The target was a bacterial toxin of the HicA family, the toxic member of a type II toxin-antitoxin pair. Its sequence was: MGLTLKLREAERLLRRLGWEQAGDAKDLIWLYRAADGRMLLRTRMSKGRGDMKGNVASKFRAQLRLTEAEMREALADRLNDEDYLALLHRKGLA

The binder was a nanobody, numbered here sequentially along its chain, and it began as: EVQLVESGGGLVQAGGSLRLSCAASGFTDDDVWMTWYRQAPGKEREWVAAIYFGEATFYADSVKGRFTISRDNSKNTVYLQMNSLKPEDTAVYYCNVEEVADDDYIEVYWGQGTQVTVSS

A model of the two together, with the target as the first chain:
């Protein structure tokens, strides 16, 4: 059973965790930056409405550096931007 | 196995130009993010420019308008064209790639670096 995530939910999650969309309306790139502006993480997301499924959703989650359990917490609004930064620090990514 | 080989560094006078290359091989996925970093003596490594598959490009403020990152579509080679070089650009320049592995780990690869020296 593969992970399925609505694109609207993915975008809302990215914004809640502190990610920023890069480029104009035609770019699909999202960036996560350190406080000093240094780009730490990046991911790509399809524009429009619909679902992310299977391999695409798994790669998206991996690029956010979240386990499946952590992703469930984030989608349930139990992991905010401060929690996410702390998690990245514990993983040696920030 | 992913391998990154930088080249094109050298000594150049201020105001001059250099073109760096990063030849990459061994990717299991075409959806990769390639980045140039640099490190000057006594300083921390800093991000310079990035290009994402699909040709989205990003630059640090200190190099905007002077540096251009590009990719050869027929090769896994990324270039950094550096114009209007300043002594402050003196550093070792590193190529970096991140890839999502089959087990959902992010694997990070670095090249050995290429020296750029800008004399006044």
């Amino acid at each position: 059973m593969g992970l399925t995530l609505k694109l609207r939910e993915a975008e809302r999650l990215l914004r809640r965790l502190g990610w920023e969309q890069a480029g104009d309306a035609k770019d699909l790139i999202w960036l996560y930056r350190a406080a000093d502006g240094r780009m730490l993480l990046r991911t790509r997301m399809s524009k429009g409405r619909g679902d992310m499924k299977g391999n695409v959703a798994s790669k998206f989650r991996a690029q956010l550096r979240l386990t499946e359990a952590e992703m469930r917490e984030a989608l349930a609004d139990r992991l905010n931007d401060e929690d996410y930064l702390a998690l990245l620090h514990r993983k040696g990514l920030a | 196995e992913v391998q990154l080989v930088e080249s094109g560094g050298g000594l150049v006078q201020a105001g001059g130009s250099l073109r760096l290359s990063c030849a990459a091989s061994g990717f299991t996925d075409d959806d990769v993010w390639m980045t140039w970093y640099r490190q000057a003596p006594g300083k921390e490594r800093e991000w310079v420019a990035a290009i994402y598959f699909g040709e989205a490009t990003f630059y640090a403020d200190s190099v905007k308008g002077r540096f251009t990152i590009s990719r050869d579509n027929s090769k896994n080679t990324v270039y950094l064209q550096m114009n209007s070089l300043k002594p402050e650009d003196t550093a070792v320049y590193y190529c970096n790639v991140e890839e999502v592995a089959d087990d959902d780990y992010i694997e990070v690869y670095w090249g050995q670096g290429t020296q750029v020296t800008v004399s006044s």

The site spanned the toxin's strands, which carried Ala22, Ile29, Leu31, Arg42 and Arg44, a helical stretch bearing Lys59, Arg61, Ala62 and Gln63, and loops contributing Met39 and Arg65. The nanobody met the basic residues with Asp29, Asp31, Glu98 and Asp104, and packed against the surface with Trp33, Trp47, Tyr52, Phe58, Val100 and Ile106. All structures and effects on binding described here were computed, and none was measured. Each variant was compared with the parent sequence, the best design up to that point.

The W33K/F53L variant was assessed first, and the predicted effect was detrimental. Trp33 in CDR1 had rested on the toxin's Ile29 and Arg42, while Phe53 in CDR2 had no lasting contact. The variant could not be placed with confidence. Lysine would exchange a broad nonpolar surface for a positive charge beside an arginine, a plausible source of the loss.

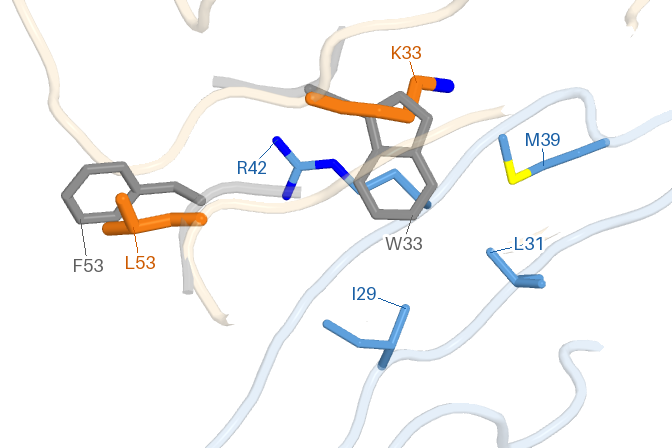
W33K/F53L near the toxin's Ile29, Leu31, Met39 and Arg42, with old side chains in gray, new ones in orange and target residues in blue. Dashes in these pictures mark polar contacts in a single prediction; the text counts only contacts that most of the models share.

By the model's reckoning, A50G/Y52K was a weaker binder than the parent sequence. In CDR2, Ala50 had only grazed the toxin's Met39, but Tyr52 had packed against its Ile29 and Arg44. No reliable pose emerged. Here too a lysine replaced a ring next to an arginine, and the glycine may also have loosened the binder's strand.

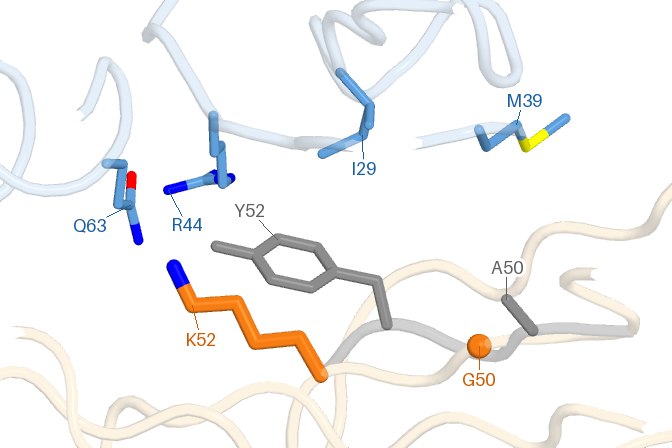
A50G/Y52K with the toxin's Ile29, Met39, Arg44 and Gln63.

As a result of W33I/D103N, predicted affinity increased greatly. Ile33 kept the tryptophan's contacts with the toxin's Ile29 and Arg42 and added Thr43 and Arg44. The pose shifted: the binder's Tyr37 and Asn96 formed hydrogen bonds to Arg42 and its Tyr52 reached the toxin's Leu28, although Phe58 left Ile29. Position 103 in CDR3 made no steady contact in either form, so the likelier explanation was that a compact hydrophobic side chain at 33 let the nanobody settle against the strand. This variant became the parent sequence.

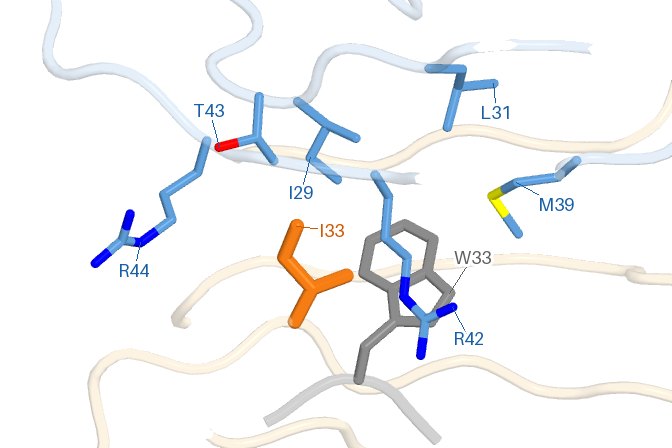
W33I among the toxin's Ile29, Leu31, Met39, Arg42, Thr43 and Arg44.

Against the target, V32H/Y105K was predicted to perform better than the parent sequence. Neither position, in CDR1 and CDR3 respectively, touched the toxin consistently before or after, and the binder's Asp104 even lost its packing on the toxin's Ala62. The contacts did not explain the gain. Both edits were carried forward.

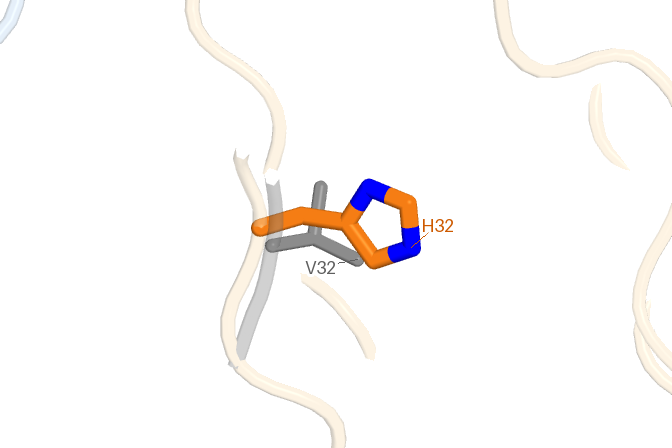
V32H, with no toxin residue near enough to be drawn.

When T57I/V100L was introduced, the modelled complex was much weaker, and its pose was uncertain. Thr57 in CDR2 had brushed the toxin's Ala22, Gly23, Asp27 and Ile29, while Val100 in CDR3 had sat against Lys59, Ala62 and Gln63 on the helix. The longer leucine may have crowded that helix, but either edit could have been responsible.

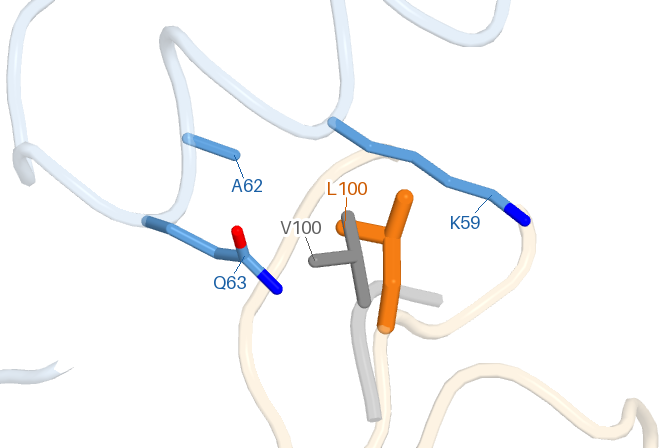
V100L beside the toxin's Lys59, Ala62 and Gln63.

For Y52E/D104L, predicted binding was far lower. Glu52 formed a salt bridge with the toxin's Arg44 and still touched Ile29, but lost the tyrosine's packing on Leu28 and Arg44. Leu104 gave up the salt bridge to the toxin's Arg61 for a contact with Ser58, and the binder's Ile33 withdrew from Thr43 and Arg44. A new ion pair apparently could not repay the combined loss of an existing one and an aromatic surface.

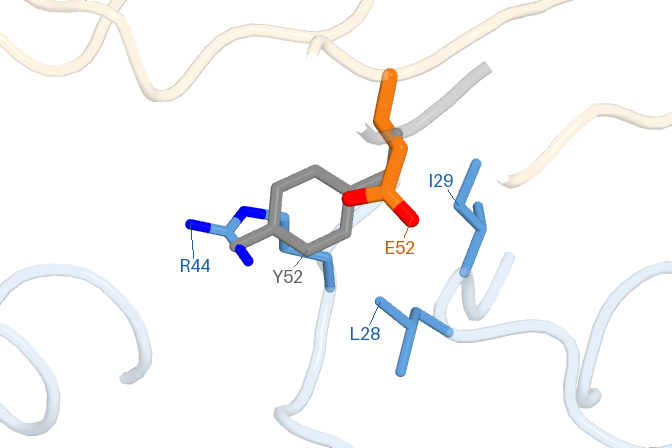
Y52E with the toxin's Leu28, Ile29 and Arg44.

The computed verdict on T57V/E98L was strongly unfavorable, and no dependable pose was found. Glu98 in CDR3 had packed on the toxin's Arg42 and formed salt bridges with both Arg42 and Arg65. Leucine could offset neither charge, which probably mattered more than the loss of a hydroxyl at the lightly engaged position 57.

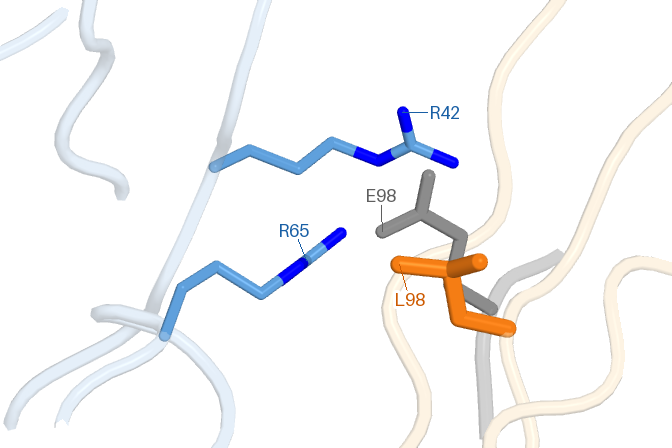
E98L laid onto the earlier design's pose, next to the toxin's Arg42 and Arg65.

The model judged T35Q/V100T a much weaker binder than the parent sequence. Thr35 in CDR1 had hydrogen-bonded to the toxin's Arg42, whereas the longer Gln35 merely skimmed Met39. Thr100 kept the toxin's Lys59 and hydrogen-bonded to Gln63, but no longer packed on Ala62. The pose moved, and the binder's Ile33 lost Ile29, Thr43 and Arg44. Fresh contacts elsewhere did not seem to compensate for that disrupted packing.

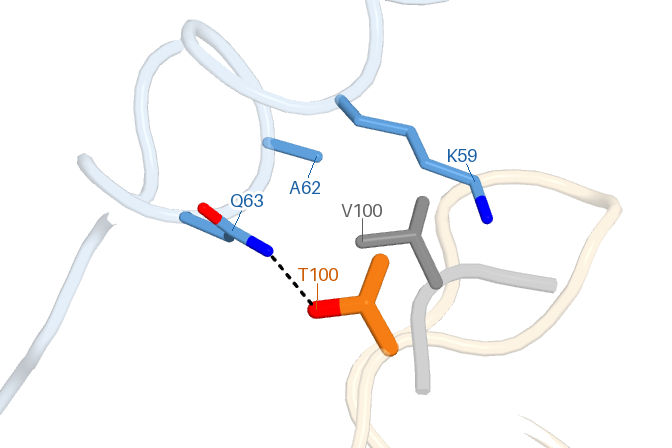
V100T against the toxin's Lys59, Ala62 and Gln63.

With E98Q/V100T, expected affinity fell sharply, and the binder could not be positioned reliably. Glutamine kept the shape of Glu98 but removed the charge that paired with the toxin's Arg42 and Arg65. Threonine kept the shape of Val100 but set a hydroxyl against the helix. The result suggested that shape alone was insufficient at one or both positions.

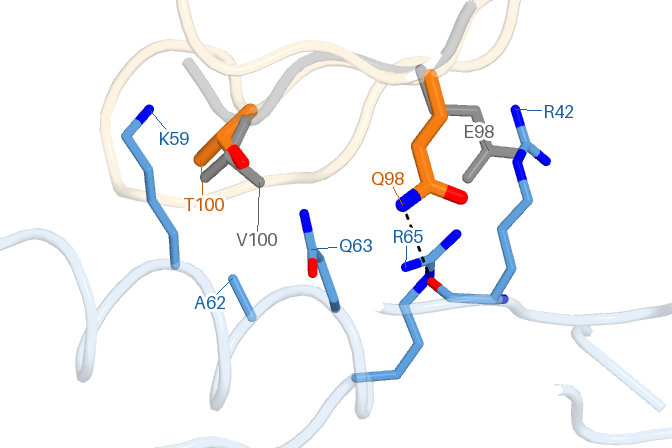
E98Q/V100T with the toxin's Arg42, Lys59, Ala62, Gln63 and Arg65.

T57L/F58S was predicted to perform far worse than the parent sequence. Leu57 gained packing on the toxin's Leu28 and Ile29, but the ring of Phe58 in CDR2 had covered Ala22, Gly23 and Leu31, and serine made only glancing contacts. The binder's Asp29 also lost its salt bridge to Lys59. Uncovering this largely nonpolar patch may have cost more than the leucine supplied.

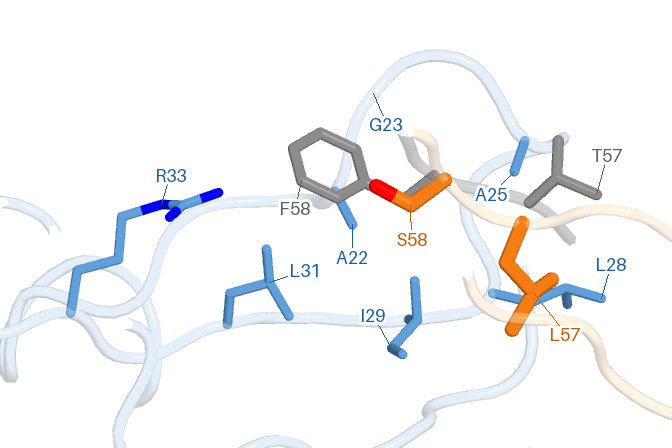
T57L/F58S beside the toxin's Ala22, Gly23, Leu28, Ile29 and Leu31.

Once T57I/I106V was introduced, the predicted complex was far weaker. Ile57 packed on the toxin's Ile29 and formed a hydrogen bond between its own backbone and that of Gly23. In CDR3, the shorter Val106 held the toxin's Ala62 and Arg65 but lost Gln63, and the binder's Ile33 again left Thr43 and Arg44. Added contact at the CDR2 edge thus came with poorer packing in the middle, perhaps because the binder sat slightly differently.

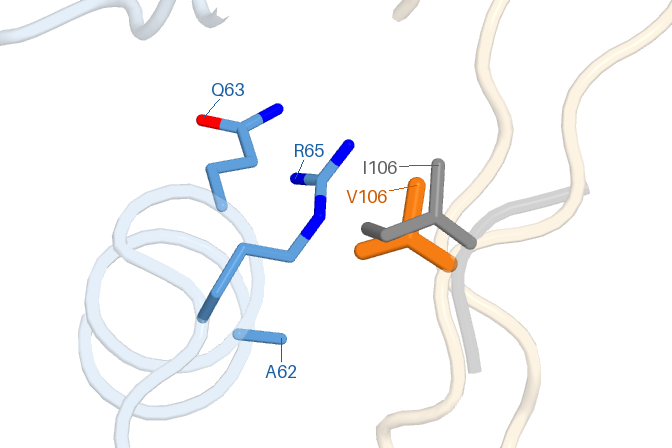
I106V with the toxin's Ala62, Gln63 and Arg65.

For D29F/E55D, computed binding was much lower, with no trustworthy pose. Asp29 in CDR1 had formed a salt bridge with the toxin's Lys59, which phenylalanine could not preserve. Glu55 in CDR2 had no regular partner and its replacement kept the charge, making the lost ion pair the more natural suspect.

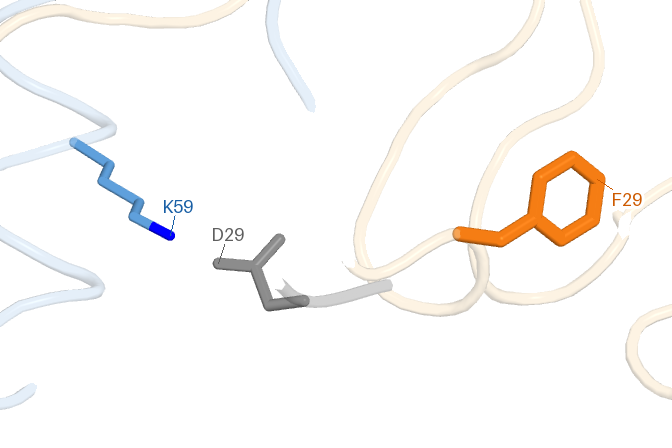
D29F laid onto the earlier design's pose, near the toxin's Lys59.

The D31E/I33Q variant was rated strongly detrimental to predicted binding. Glu31 in CDR1 retained the aspartate's salt bridge to the toxin's Arg44, but Gln33 packed only on Arg42, surrendering Ile29, Thr43 and Arg44. The pose shifted, and the binder's Thr35 and Tyr37 lost their hydrogen bonds to Arg42 as Tyr52 moved onto it. A flexible polar side chain seemed a poor substitute for isoleucine, though the longer acid may have contributed.

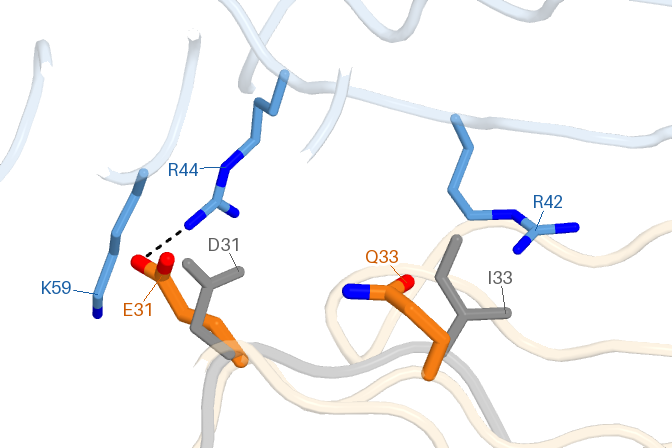
D31E/I33Q with the toxin's Arg42, Arg44 and Lys59, the old binder laid onto the new pose.

In the model's estimate, D29Y/F58P bound far more weakly than the parent sequence. No convincing pose remained. Tyrosine removed the charge facing the toxin's Lys59, while proline removed the ring lying on its Ala22, Gly23 and Leu31. Proline also lacks a backbone hydrogen bond donor and could have distorted the binder's strand.

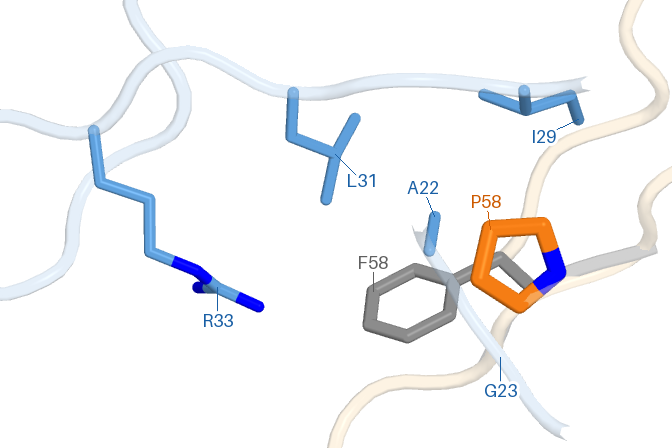
F58P laid onto the earlier design's pose, with the toxin's Ala22, Gly23, Ile29, Leu31 and Arg33.

Following T35V/E107K, predicted affinity increased. Val35 exchanged the threonine's hydrogen bond to the toxin's Arg42 for packing on Met39 and Arg42. The binder's Tyr37 also released that arginine, but Ile33 and Asn96 gained backbone hydrogen bonds to it, and the framework residue Trp47 bonded to the backbone of the toxin's Gly37. Position 107 in CDR3 had no steady contact in either form. A small nonpolar group probably suited the methionine and the arginine's aliphatic stem, although its effect was not isolated. This variant became the parent sequence.

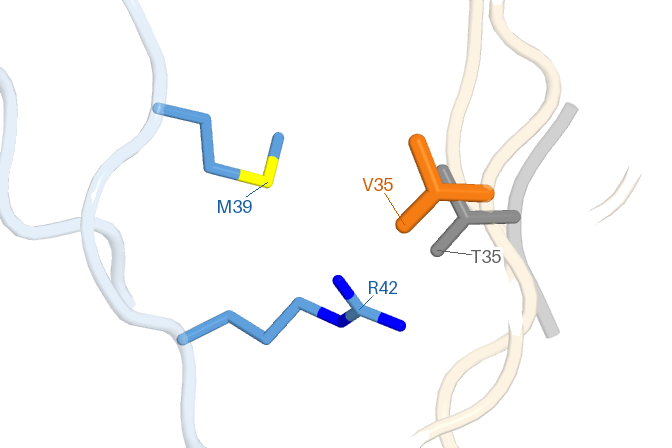
T35V against the toxin's Met39 and Arg42.

T28E/A56S was expected to perform on par with the parent sequence. Position 28 in CDR1 stayed clear of the toxin. Ser56 in CDR2 kept the alanine's packing on the toxin's Ile29 and added a hydrogen bond to the backbone of its Leu28, while the binder's Ile33 lost its backbone bond to Arg42. These changes may have cancelled, and the edits were not kept.

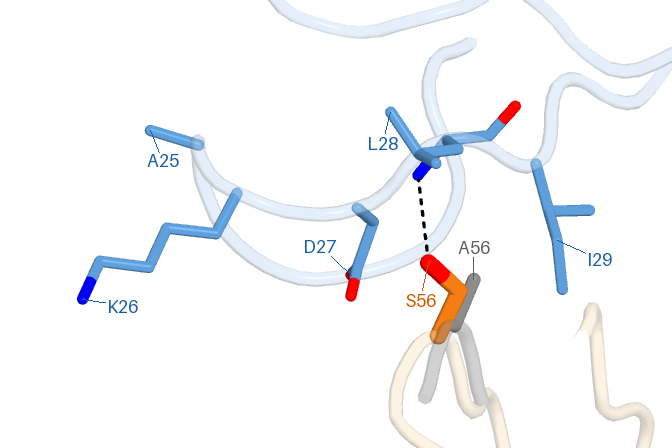
A56S beside the toxin's Ala25, Lys26, Asp27, Leu28 and Ile29.

When Y52F/I106L was introduced, the modelled complex was weaker. Phe52 preserved the tyrosine's packing on the toxin's Ile29 and Arg44, whereas Leu106 kept Gln63 and Arg65 but lost Ala62. The binder's Glu44 gained a salt bridge with the toxin's Arg38, and Trp47 lost its bond to Gly37. The branching of isoleucine may have fitted the helix better, though the missing tyrosine hydroxyl could also have counted.

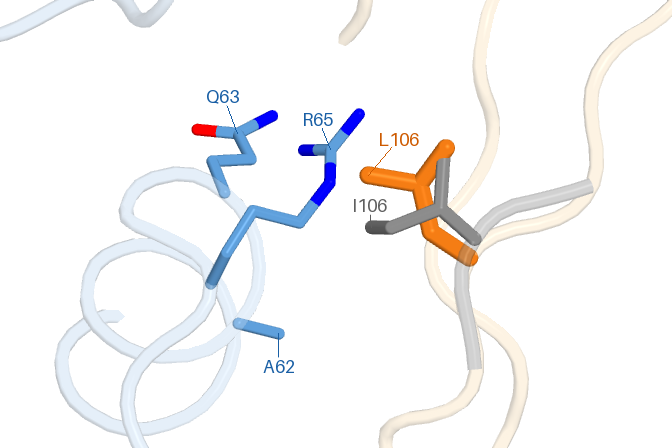
I106L with the toxin's Ala62, Gln63 and Arg65.

For D29W/E55F, predicted binding was lower. Trp29 forfeited the salt bridge to the toxin's Lys59, and Phe55 lost the glutamate's faint contact with Lys26. Neither ring found a steady partner, so two acids near lysines had apparently been traded for nonpolar surface with nothing to pack against.

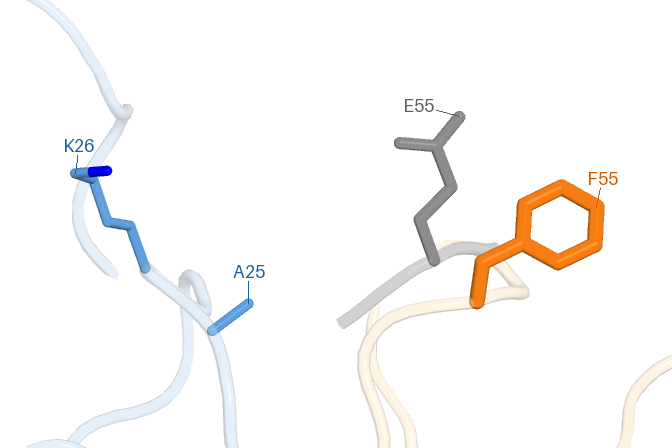
E55F near the toxin's Ala25 and Lys26.

The computed effect of V35Q/I106W was severely detrimental, and the pose could not be resolved with confidence. Glutamine put a longer, polar side chain where Val35 had packed on the toxin's Met39 and Arg42. Tryptophan put a bulky ring where Ile106 had fitted against Ala62, Gln63 and Arg65. Either could have overfilled its space.

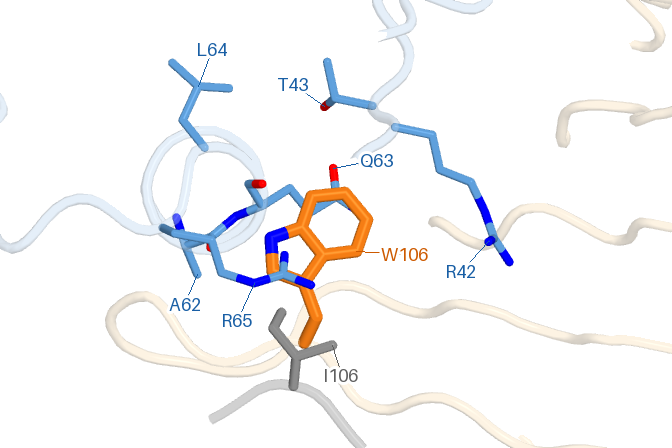
I106W laid onto the earlier design's pose, among the toxin's Arg42, Thr43, Ala62, Gln63, Leu64 and Arg65.

The best design overall carried V32H/W33I/T35V/D103N/Y105K/E107K. It was predicted to bind far better than the starting nanobody, with a confidently modelled interface, and its sequence was: EVQLVESGGGLVQAGGSLRLSCAASGFTDDDHIMVWYRQAPGKEREWVAAIYFGEATFYADSVKGRFTISRDNSKNTVYLQMNSLKPEDTAVYYCNVEEVADNDKIKVYWGQGTQVTVSS

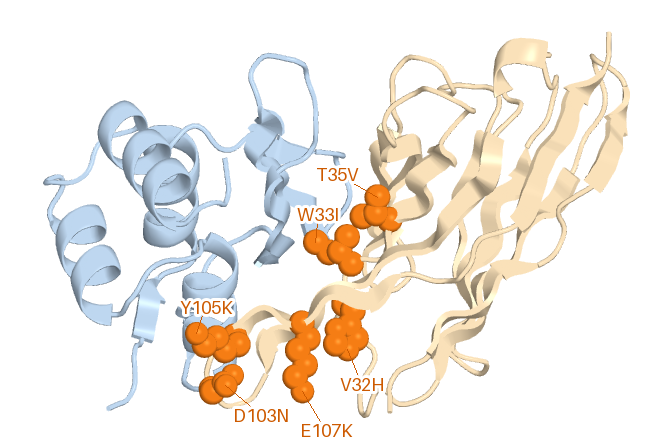
The whole final complex, with the toxin in pale blue, the nanobody in pale orange and side chains that differ from the start as orange spheres.

Because every variant combined two edits, the preferences at single positions remained inferences. The predictions favored compact, branched hydrophobic side chains around the toxin's Arg42: isoleucine at binder position 33, reaching from Ile29 to Arg44, and valine at 35, against Met39. The binder's Asn96 added hydrogen bonds to the same arginine. Val100 and Ile106 covered the toxin's Ala62 and Gln63, while the rings of Trp47, Tyr52 and Phe58 lay on its Met39, Ile29 and Leu31, respectively.

Around this packing, the predictions favored keeping acids where they met a specific toxin partner: Asp29 with Lys59, Asp31 with Arg44, Glu98 with Arg42 and Arg65, and Asp104 with Arg61. Overall negative charge did not appear to be the requirement, since the accepted variants removed acids or added lysines at positions without steady contacts. The changes to avoid, by these predictions, were neutralizing a paired acid, placing long polar or charged side chains at 33, 35 or 52, removing the ring at 58, making 57 hydrophobic, and altering the size, branching or polarity of the residues at 100 and 106.